Target, a carboxypeptidase regulatory-like domain-containing protein from Blastopirellula: MKRSLPYYLSTLLLLTGCSSYASQIETIAVQGIVQMEGKPVENVEVAFLSEDLPMAFGITDAEGKYELATRRYGKGASPGDYTAKIYMTDKTAIGGTGRKVRIPKVYSEKGVAAVTVDADSGSQFDFDLVSKPPRKPKDWNEQEGEQ

Starting minibinder: DELLRLLREFLGGGPSPDFREFFEAMERYEPEEIDEEMLRLLEEARELRAREYHEIFREFEEDMRRRGHGNPDSVRFAIERFINELRQELRQLQ

A model of the two together, with the target as the first chain:
Amino acid sequence: MKRSLPYYLSTLLLLTGCSSYASQIETIAVQGIVQMEGKPVENVEVAFLSEDLPMAFGITDAEGKYELATRRYGKGASPGDYTAKIYMTDKTAIGGTGRKVRIPKVYSEKGVAAVTVDADSGSQFDFDLVSKPPRKPKDWNEQEGEQ
Amino acid sequence: DELLRLLREFLGGGPSPDFREFFEAMERYEPEEIDEEMLRLLEEARELRAREYHEIFREFEEDMRRRGHGNPDSVRFAIERFINELRQELRQLQ
Repeated sequence: MKRSLPYYLSTLLLLTGCSSYASQIETIAVQGIVQMEGKPVENVEVAFLSEDLPMAFGITDAEGKYELATRRYGKGASPGDYTAKIYMTDKTAIGGTGRKVRIPKVYSEKGVAAVTVDADSGSQFDFDLVSKPPRKPKDWNEQEGEQ
Repeated sequence: DELLRLLREFLGGGPSPDFREFFEAMERYEPEEIDEEMLRLLEEARELRAREYHEIFREFEEDMRRRGHGNPDSVRFAIERFINELRQELRQLQ
């Protein structure tokens, strides 16, 4: 009963007053930059995945910048813990150059990082990918399962 | 092509498509396997007749059409988003 309304919760109500009937999900703006070995990567999809929370995702621009959105709830991601994954598209390239670049499968299969979205830690998550991730490399034949 | 054909059957309507046939096709054309939790989630979704499932399925079909089918990462993204949306819908109905 003495749970006083936090002042930032009151601030959120002021900012979101026009969307009151549908929204019970709090979202926090999340953005960042994706690079491959220091170079921006254009047209990769970034997703924050959780079993318990709605997926948030976005796509990088020519500077490698992305902003996440959560379908049905708008801009941002709900606070909580996620696995961040990076997915190649057929337009993925070094930013602004048109030169295609390959994104290692491990980043979409297992992810690039565990991340926590919360109001205090900020909402900026940058990822610098490498062409040879630290995981054990496999031959192309081993991908077929030695059958 | 077989996965796309099954997805179109699944999304094209008619009585409850068989999610197991869908999963078997995905295993044949995708890396390894859909885990047992996803299979169980999709079977639970089969029991629902909510209008929201038609919109989720329609959006998934449109997403797959935009992405094409030659890039495994692009397909993985679309499937993971689709499963996440089904999971969220099931949680909200409970």

Every structure and outcome here came from computer prediction, and no binding was measured.

## Variant 1

Changing arginine 76 to tyrosine, glutamate 89 to asparagine and arginine 91 to tyrosine gave a complex predicted to be far less tight than that of the parent, here the starting design. In the parent, these helix 4 residues formed salt bridges with the target's Glu109, Arg72 and Asp52, respectively. The uncharged replacements could not, which may explain why the variant found no reliable placement. It was dropped.

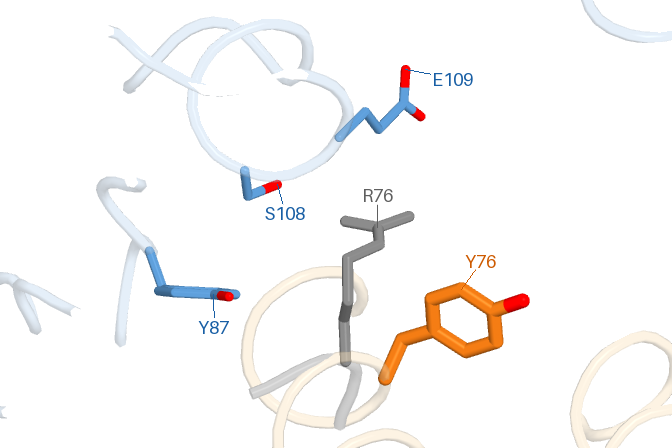
Arginine 76 to tyrosine, overlaid on the parent's pose near target Tyr87, Ser108 and Glu109, with the old side chain gray, the new one orange and the target blue. Throughout, dashed lines are the polar contacts of just the one model drawn; only those that persist from model to model count as bonds in the text.

## Variant 2

With arginine 76 to threonine and phenylalanine 77 to methionine, the binder was predicted to hold the target less firmly. Arg76 had reached the target's Tyr87, Ser108 and Glu109, whereas the short threonine only grazed Tyr87. Met77 still lay against the target's Met55, Phe57 and Tyr87, so lost reach at 76 was a plausible but untested cause. The parent stayed.

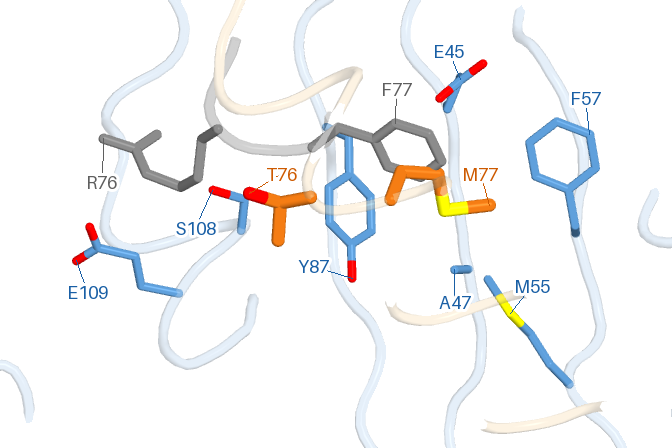
Arginine 76 to threonine and phenylalanine 77 to methionine, near target Met55, Phe57, Tyr87 and Glu109.

## Variant 3

Glutamate 33 to glycine, aspartate 73 to glutamate and glutamine 88 to methionine together seemed to help predicted binding. Loop position 33 made no lasting contact either way. On helix 4, Glu73 gave up aspartate's hydrogen bonds to the target's Met88 and Ser108 but reached its Lys105. The binder's new Met88 traded a backbone hydrogen bond for broader packing across target Asp52, Leu53 and Pro54, a plausible fit for a flexible, nonpolar side chain. The pose also shifted, and no single substitution could be credited. This became the parent.

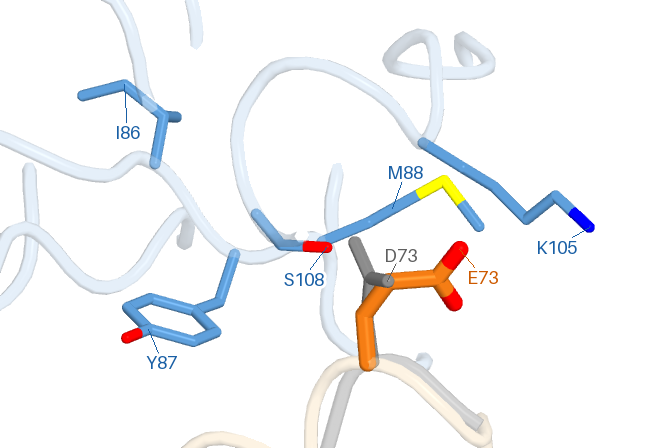
Aspartate 73 to glutamate, near target Tyr87, Met88, Lys105 and Ser108.

## Variant 4

The histidine 54 to arginine variant was predicted to bind more tightly than the parent. Neither side chain at this helix 3 position kept contact with the target, and small changes elsewhere did not explain the gain. Arg54 was carried forward.

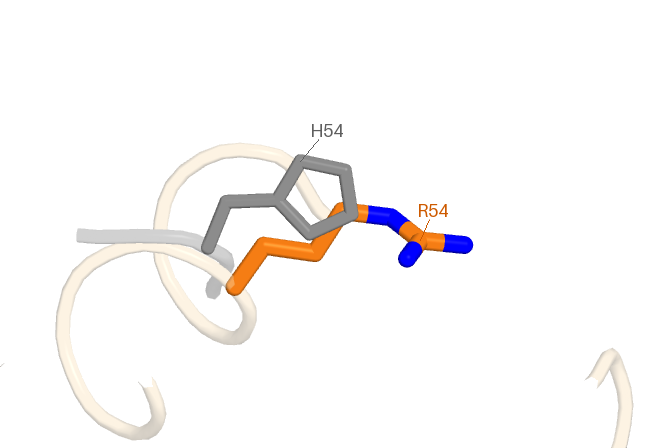
Histidine 54 to arginine, with no target residue close enough to draw.

## Variant 5

With arginine 8 to histidine, tyrosine 29 to asparagine and glutamate 80 to aspartate, the modelled hold on the target weakened. Positions 8 and 29 made no steady target contact. On helix 4, Asp80 preserved the salt bridge to target Lys85 and the hydrogen bond to Tyr87. Elsewhere, binder Glu32 lost its bridge to Lys85 and Arg76 its bond to target Ser108, suggesting an indirect effect. The parent stayed.

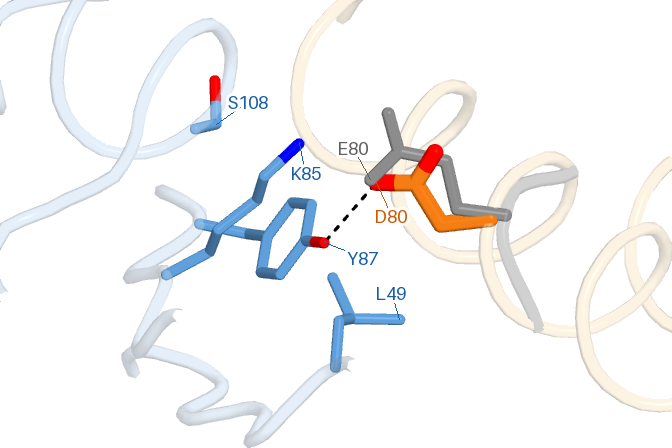
Glutamate 80 to aspartate, near target Leu49, Lys85 and Tyr87.

## Variant 6

Alanine 78 to asparagine with methionine 88 to glutamine appeared to hurt predicted binding. Position 78 did not engage the target. Gln88 regained its hydrogen bond to the backbone of target Leu53 but stopped packing against Asp52. Coverage of this loop may matter more than that bond, though Asn78 could also have contributed. Neither was kept.

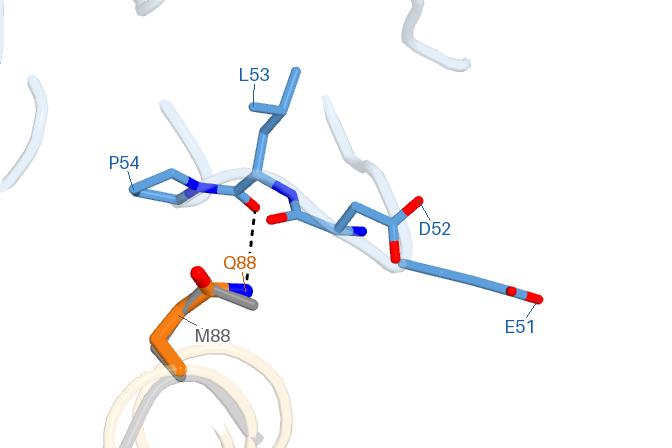
Methionine 88 to glutamine, beside the target loop from Glu51 to Pro54.

## Variant 7

The variant carrying glutamate 36 to arginine and arginine 81 to leucine was computed to bind less tightly than the parent. Position 36, on helix 3, had no steady target contact. On helix 4, Leu81 packed against the target's Met55, Phe57 and Arg71 as arginine had, without placing a positive charge beside Arg71. That looked favorable, leaving the decline unexplained by these positions' contacts. The parent stayed.

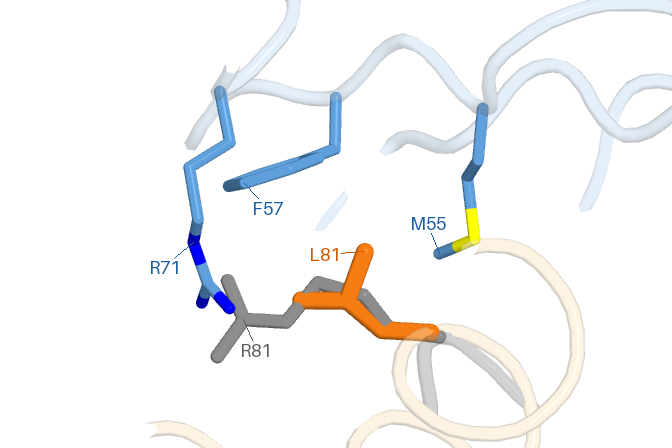
Arginine 81 to leucine, near target Met55, Phe57 and Arg71.

## Variant 8

With arginine 67 to histidine and glycine 70 to aspartate, the binder's predicted grip loosened. Arg67, on helix 3, had formed a salt bridge with target Glu45, which the shorter, mostly neutral histidine only brushed. Loop position 70 lost its faint contact with target Asp90. Both changes made the binder less complementary to these acidic residues, a possible cause. Neither was kept.

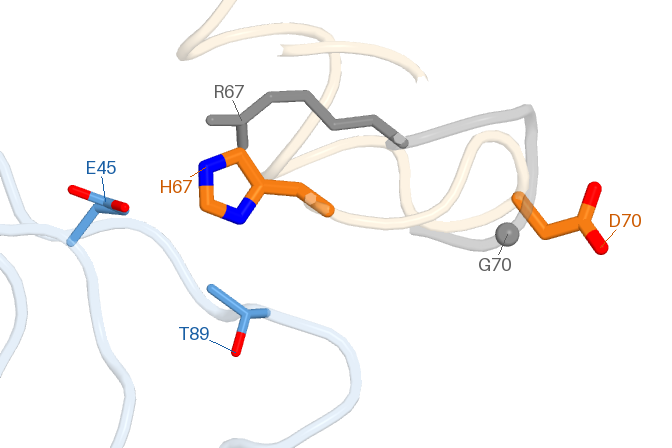
Arginine 67 to histidine and glycine 70 to aspartate, near target Glu45 and Thr89.

## Variant 9

Arginine 76 to lysine, on its own, seemed to hurt modelled binding. Lysine still lay against target Tyr87 but lost the hydrogen bond to Ser108 and the salt bridge to Glu109. Positive charge alone was apparently not enough, perhaps because arginine's broad, flat tip suits this surface better. Arg76 stayed.

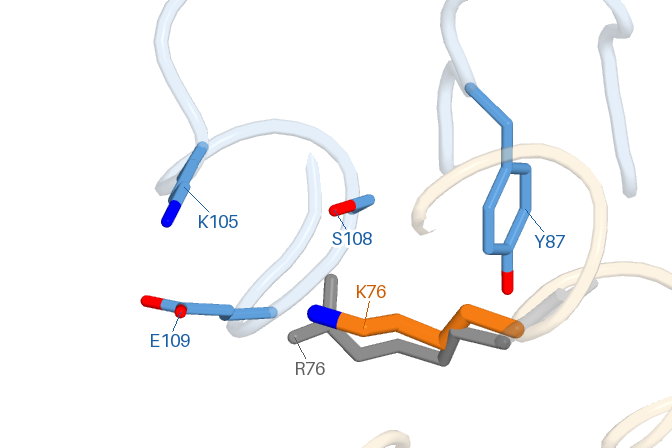
Arginine 76 to lysine, near target Tyr87, Ser108 and Glu109.

## Variant 10

The complex with asparagine 71 to glutamine and glutamate 73 to leucine was predicted to be much weaker than the parent's. Asn71, in the loop before helix 4, had packed against the target's Met88 and Thr89 and hydrogen-bonded to the Thr89 backbone. Gln71 merely skimmed target Lys91, while Leu73 lost glutamate's contacts with Lys105 and Ser108. The pose shifted, suggesting that this polar pair helped position the helix. The variant was dropped.

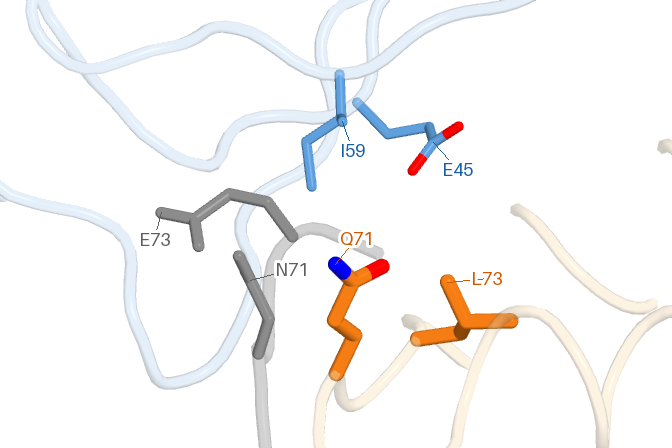
Asparagine 71 to glutamine and glutamate 73 to leucine, with the parent overlaid on the new pose near target Glu45 and Ile59.

## Variant 11

With glutamate 43 to arginine, the binder was expected to hold the target less firmly. This helix 3 position had no lasting target contact before or after. Binder Glu32 switched its salt bridge from target Lys85 to Lys110, but the contacts offered no clear explanation. Glu43 stayed.

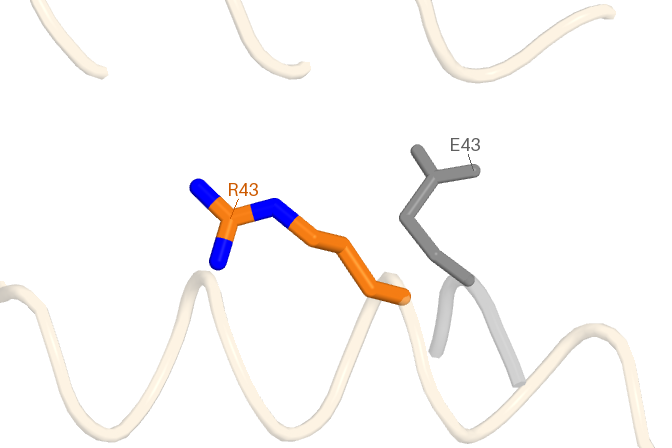
Glutamate 43 to arginine, with the parent overlaid on the new pose and no target residue close enough to draw.

## Variant 12

Aspartate 63 to alanine with asparagine 71 to glycine looked harmful to predicted binding. Position 63, on helix 3, had no steady contact in either design. Gly71, lacking a side chain, lost the contacts with target Met88 and Thr89, again hinting that asparagine helped anchor this loop. The parent stayed.

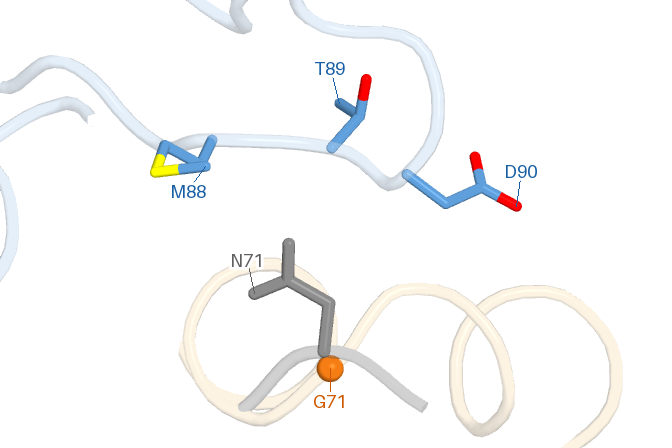
Asparagine 71 to glycine, near target Met88, Thr89 and Asp90.

## Variant 13

The variant with arginine 67 to alanine and methionine 88 to glutamine was predicted to bind less tightly than the parent. Ala67 could not bridge to target Glu45, and Gln88 again covered Leu53 and Pro54 but not Asp52. Both losses echoed earlier variants, although their shares could not be separated. Neither substitution was kept.

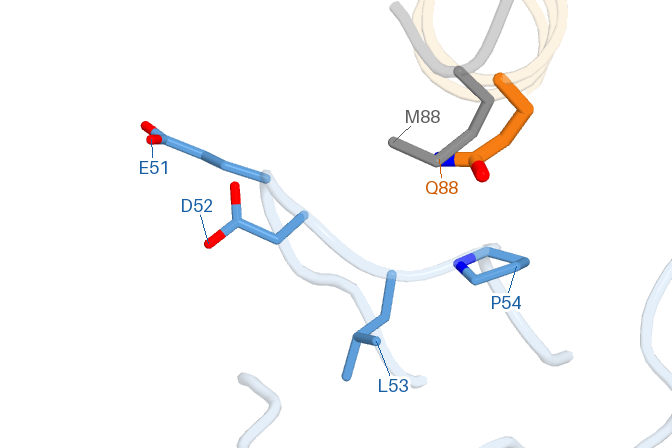
Methionine 88 to glutamine, near target Asp52, Leu53 and Pro54.

## Variant 14

With glutamate 30 to methionine, arginine 76 to lysine and arginine 81 to leucine, the computed hold on the target slackened. Loop residue Met30 and Leu81 removed like charges near target Glu109 and Arg71, respectively, and this time Lys76 kept arginine's contacts. The contacts did not account for the decline, though lysine had already weakened the prediction on its own. The parent stayed.

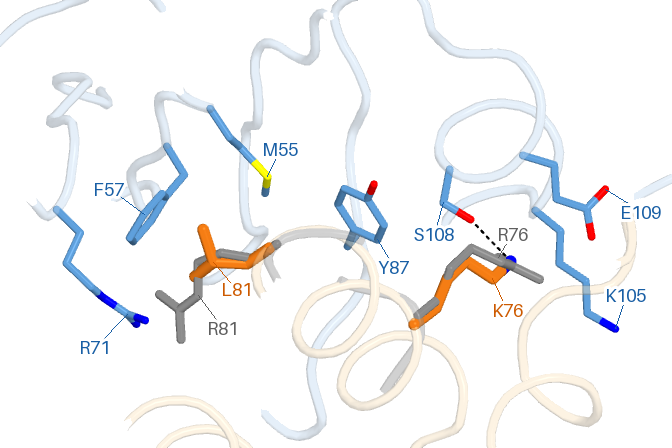
Arginine 76 to lysine and arginine 81 to leucine, near target Met55, Phe57, Arg71, Tyr87 and Glu109.

## Variant 15

Glutamate 80 to aspartate alone seemed about neutral for predicted binding. The shorter acid still paired with target Lys85, hydrogen-bonded to Tyr87 and now touched Leu49. Either acid apparently served, pointing to the accompanying substitutions as the likelier trouble in variant 5. Glu80 stayed.

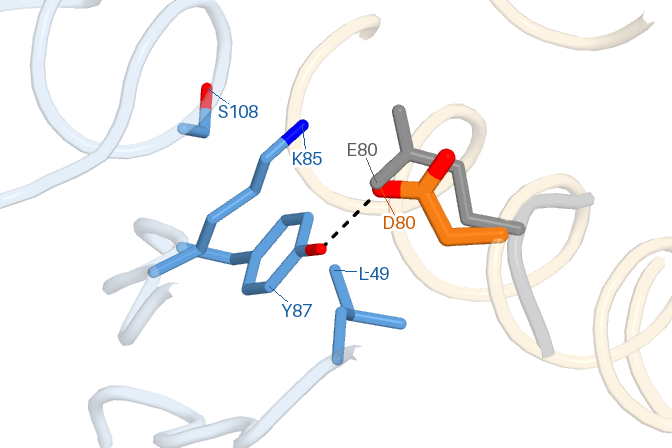
Glutamate 80 to aspartate, beside target Leu49, Lys85, Tyr87 and Ser108.

## Variant 16

Combining asparagine 71 to aspartate, glutamate 80 to aspartate and arginine 91 to tyrosine gave a complex modelled as less tight than the parent's. Asp71 gained a salt bridge with target Arg102 but let go of Thr89, and Tyr91 lost arginine's light contact with target Asp52. Asp80 kept its polar partners and had been tolerated alone, so suspicion fell on the other two. None was kept.

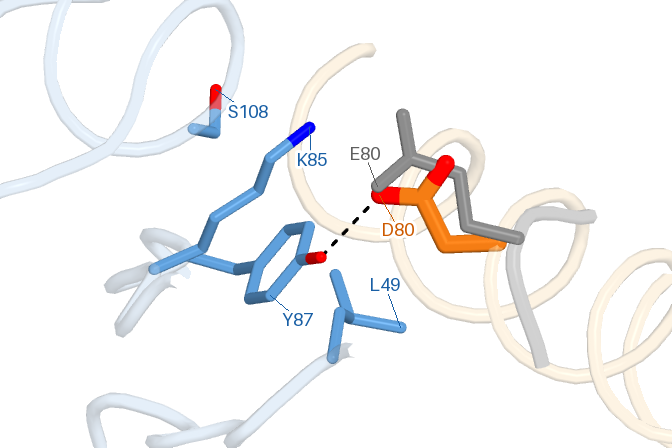
Glutamate 80 to aspartate, near target Lys85 and Tyr87.

## Variant 17

With serine 74 to alanine and arginine 81 to leucine, the binder was predicted to hold the target more firmly. Ser74 had only grazed the target's Glu45 and Met88. Alanine made no steady contact but may have stabilized helix 4. Leu81 again kept the packing against target Met55, Phe57 and Arg71 without the charge repulsion. Because leucine had also appeared in weaker variants, the gain belonged to the pair, which became the parent.

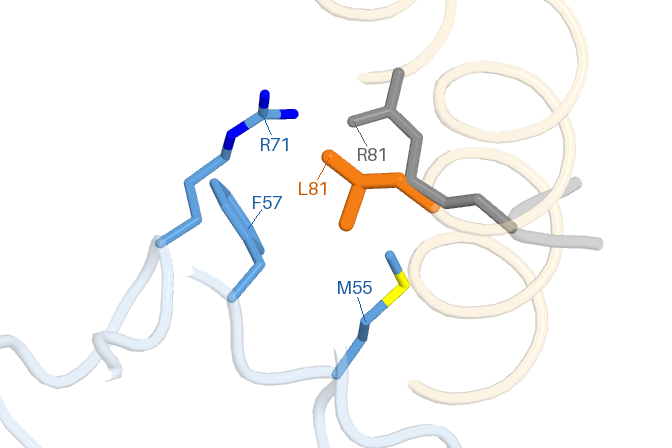
Arginine 81 to leucine, beside target Met55, Phe57 and Arg71.

## Variant 18

Glutamate 36 to arginine with arginine 76 to lysine appeared to hurt predicted binding severely. Position 36 again made no steady contact. In this parent, Arg76 packed across target Tyr87, Ser108 and Glu109. Lysine formed a salt bridge with Glu109 but packed only against Tyr87, and binder Glu73 lost its hydrogen bond to the target's Met88 backbone. Narrower coverage may have contributed, though Arg36 had also featured in a weaker variant. The parent stayed.

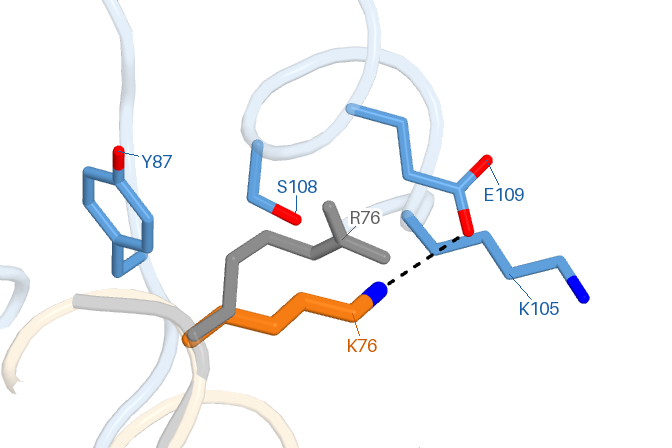
Arginine 76 to lysine, beside target Tyr87, Lys105, Ser108 and Glu109.

## The final design

Variant 17 was the best overall, with a confidently modelled interface and far better predicted binding than the start. It carried Gly33, Arg54, Glu73, Ala74, Leu81 and Met88.

Final sequence: DELLRLLREFLGGGPSPDFREFFEAMERYEPEGIDEEMLRLLEEARELRAREYREIFREFEEDMRRRGHGNPEAVRFAIELFINELRMELRQLQ

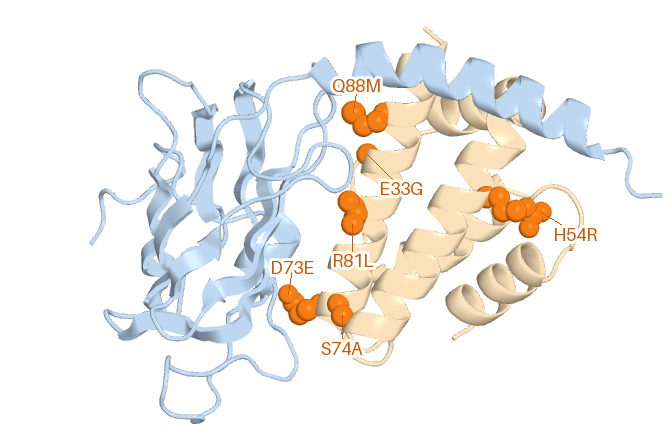
The final complex, with the target pale blue, the binder pale orange and side chains that differ from the start as orange spheres.

## What this target wants

The predictions favored a helix 4 with nonpolar side chains facing the target's hydrophobic patches: Phe77 and, in combination with Ala74, Leu81 against target Met55 and Phe57, and Met88 over the loop from Asp52 to Pro54. None was tested alone.

Around these, the favored binder placed arginine at 76 across target Tyr87, Ser108 and Glu109, either acid at 80 for Lys85 and Tyr87, and arginines at 67 and 91 for Glu45 and Asp52. Polar Asn71 and Glu73 engaged the target's backbone and side chains around Met88 and Asp90. Asn84, never varied, hydrogen-bonded to the target backbone at Ser50, Leu53 and Met55.

The predictions argued most directly against replacing Arg76, even with lysine. Every variant that replaced Asn71 or Arg67, or restored Gln88, also fared worse, though always alongside other substitutions. Positions without target contacts still mattered: arginine improved predicted binding at 54 and weakened it at 43.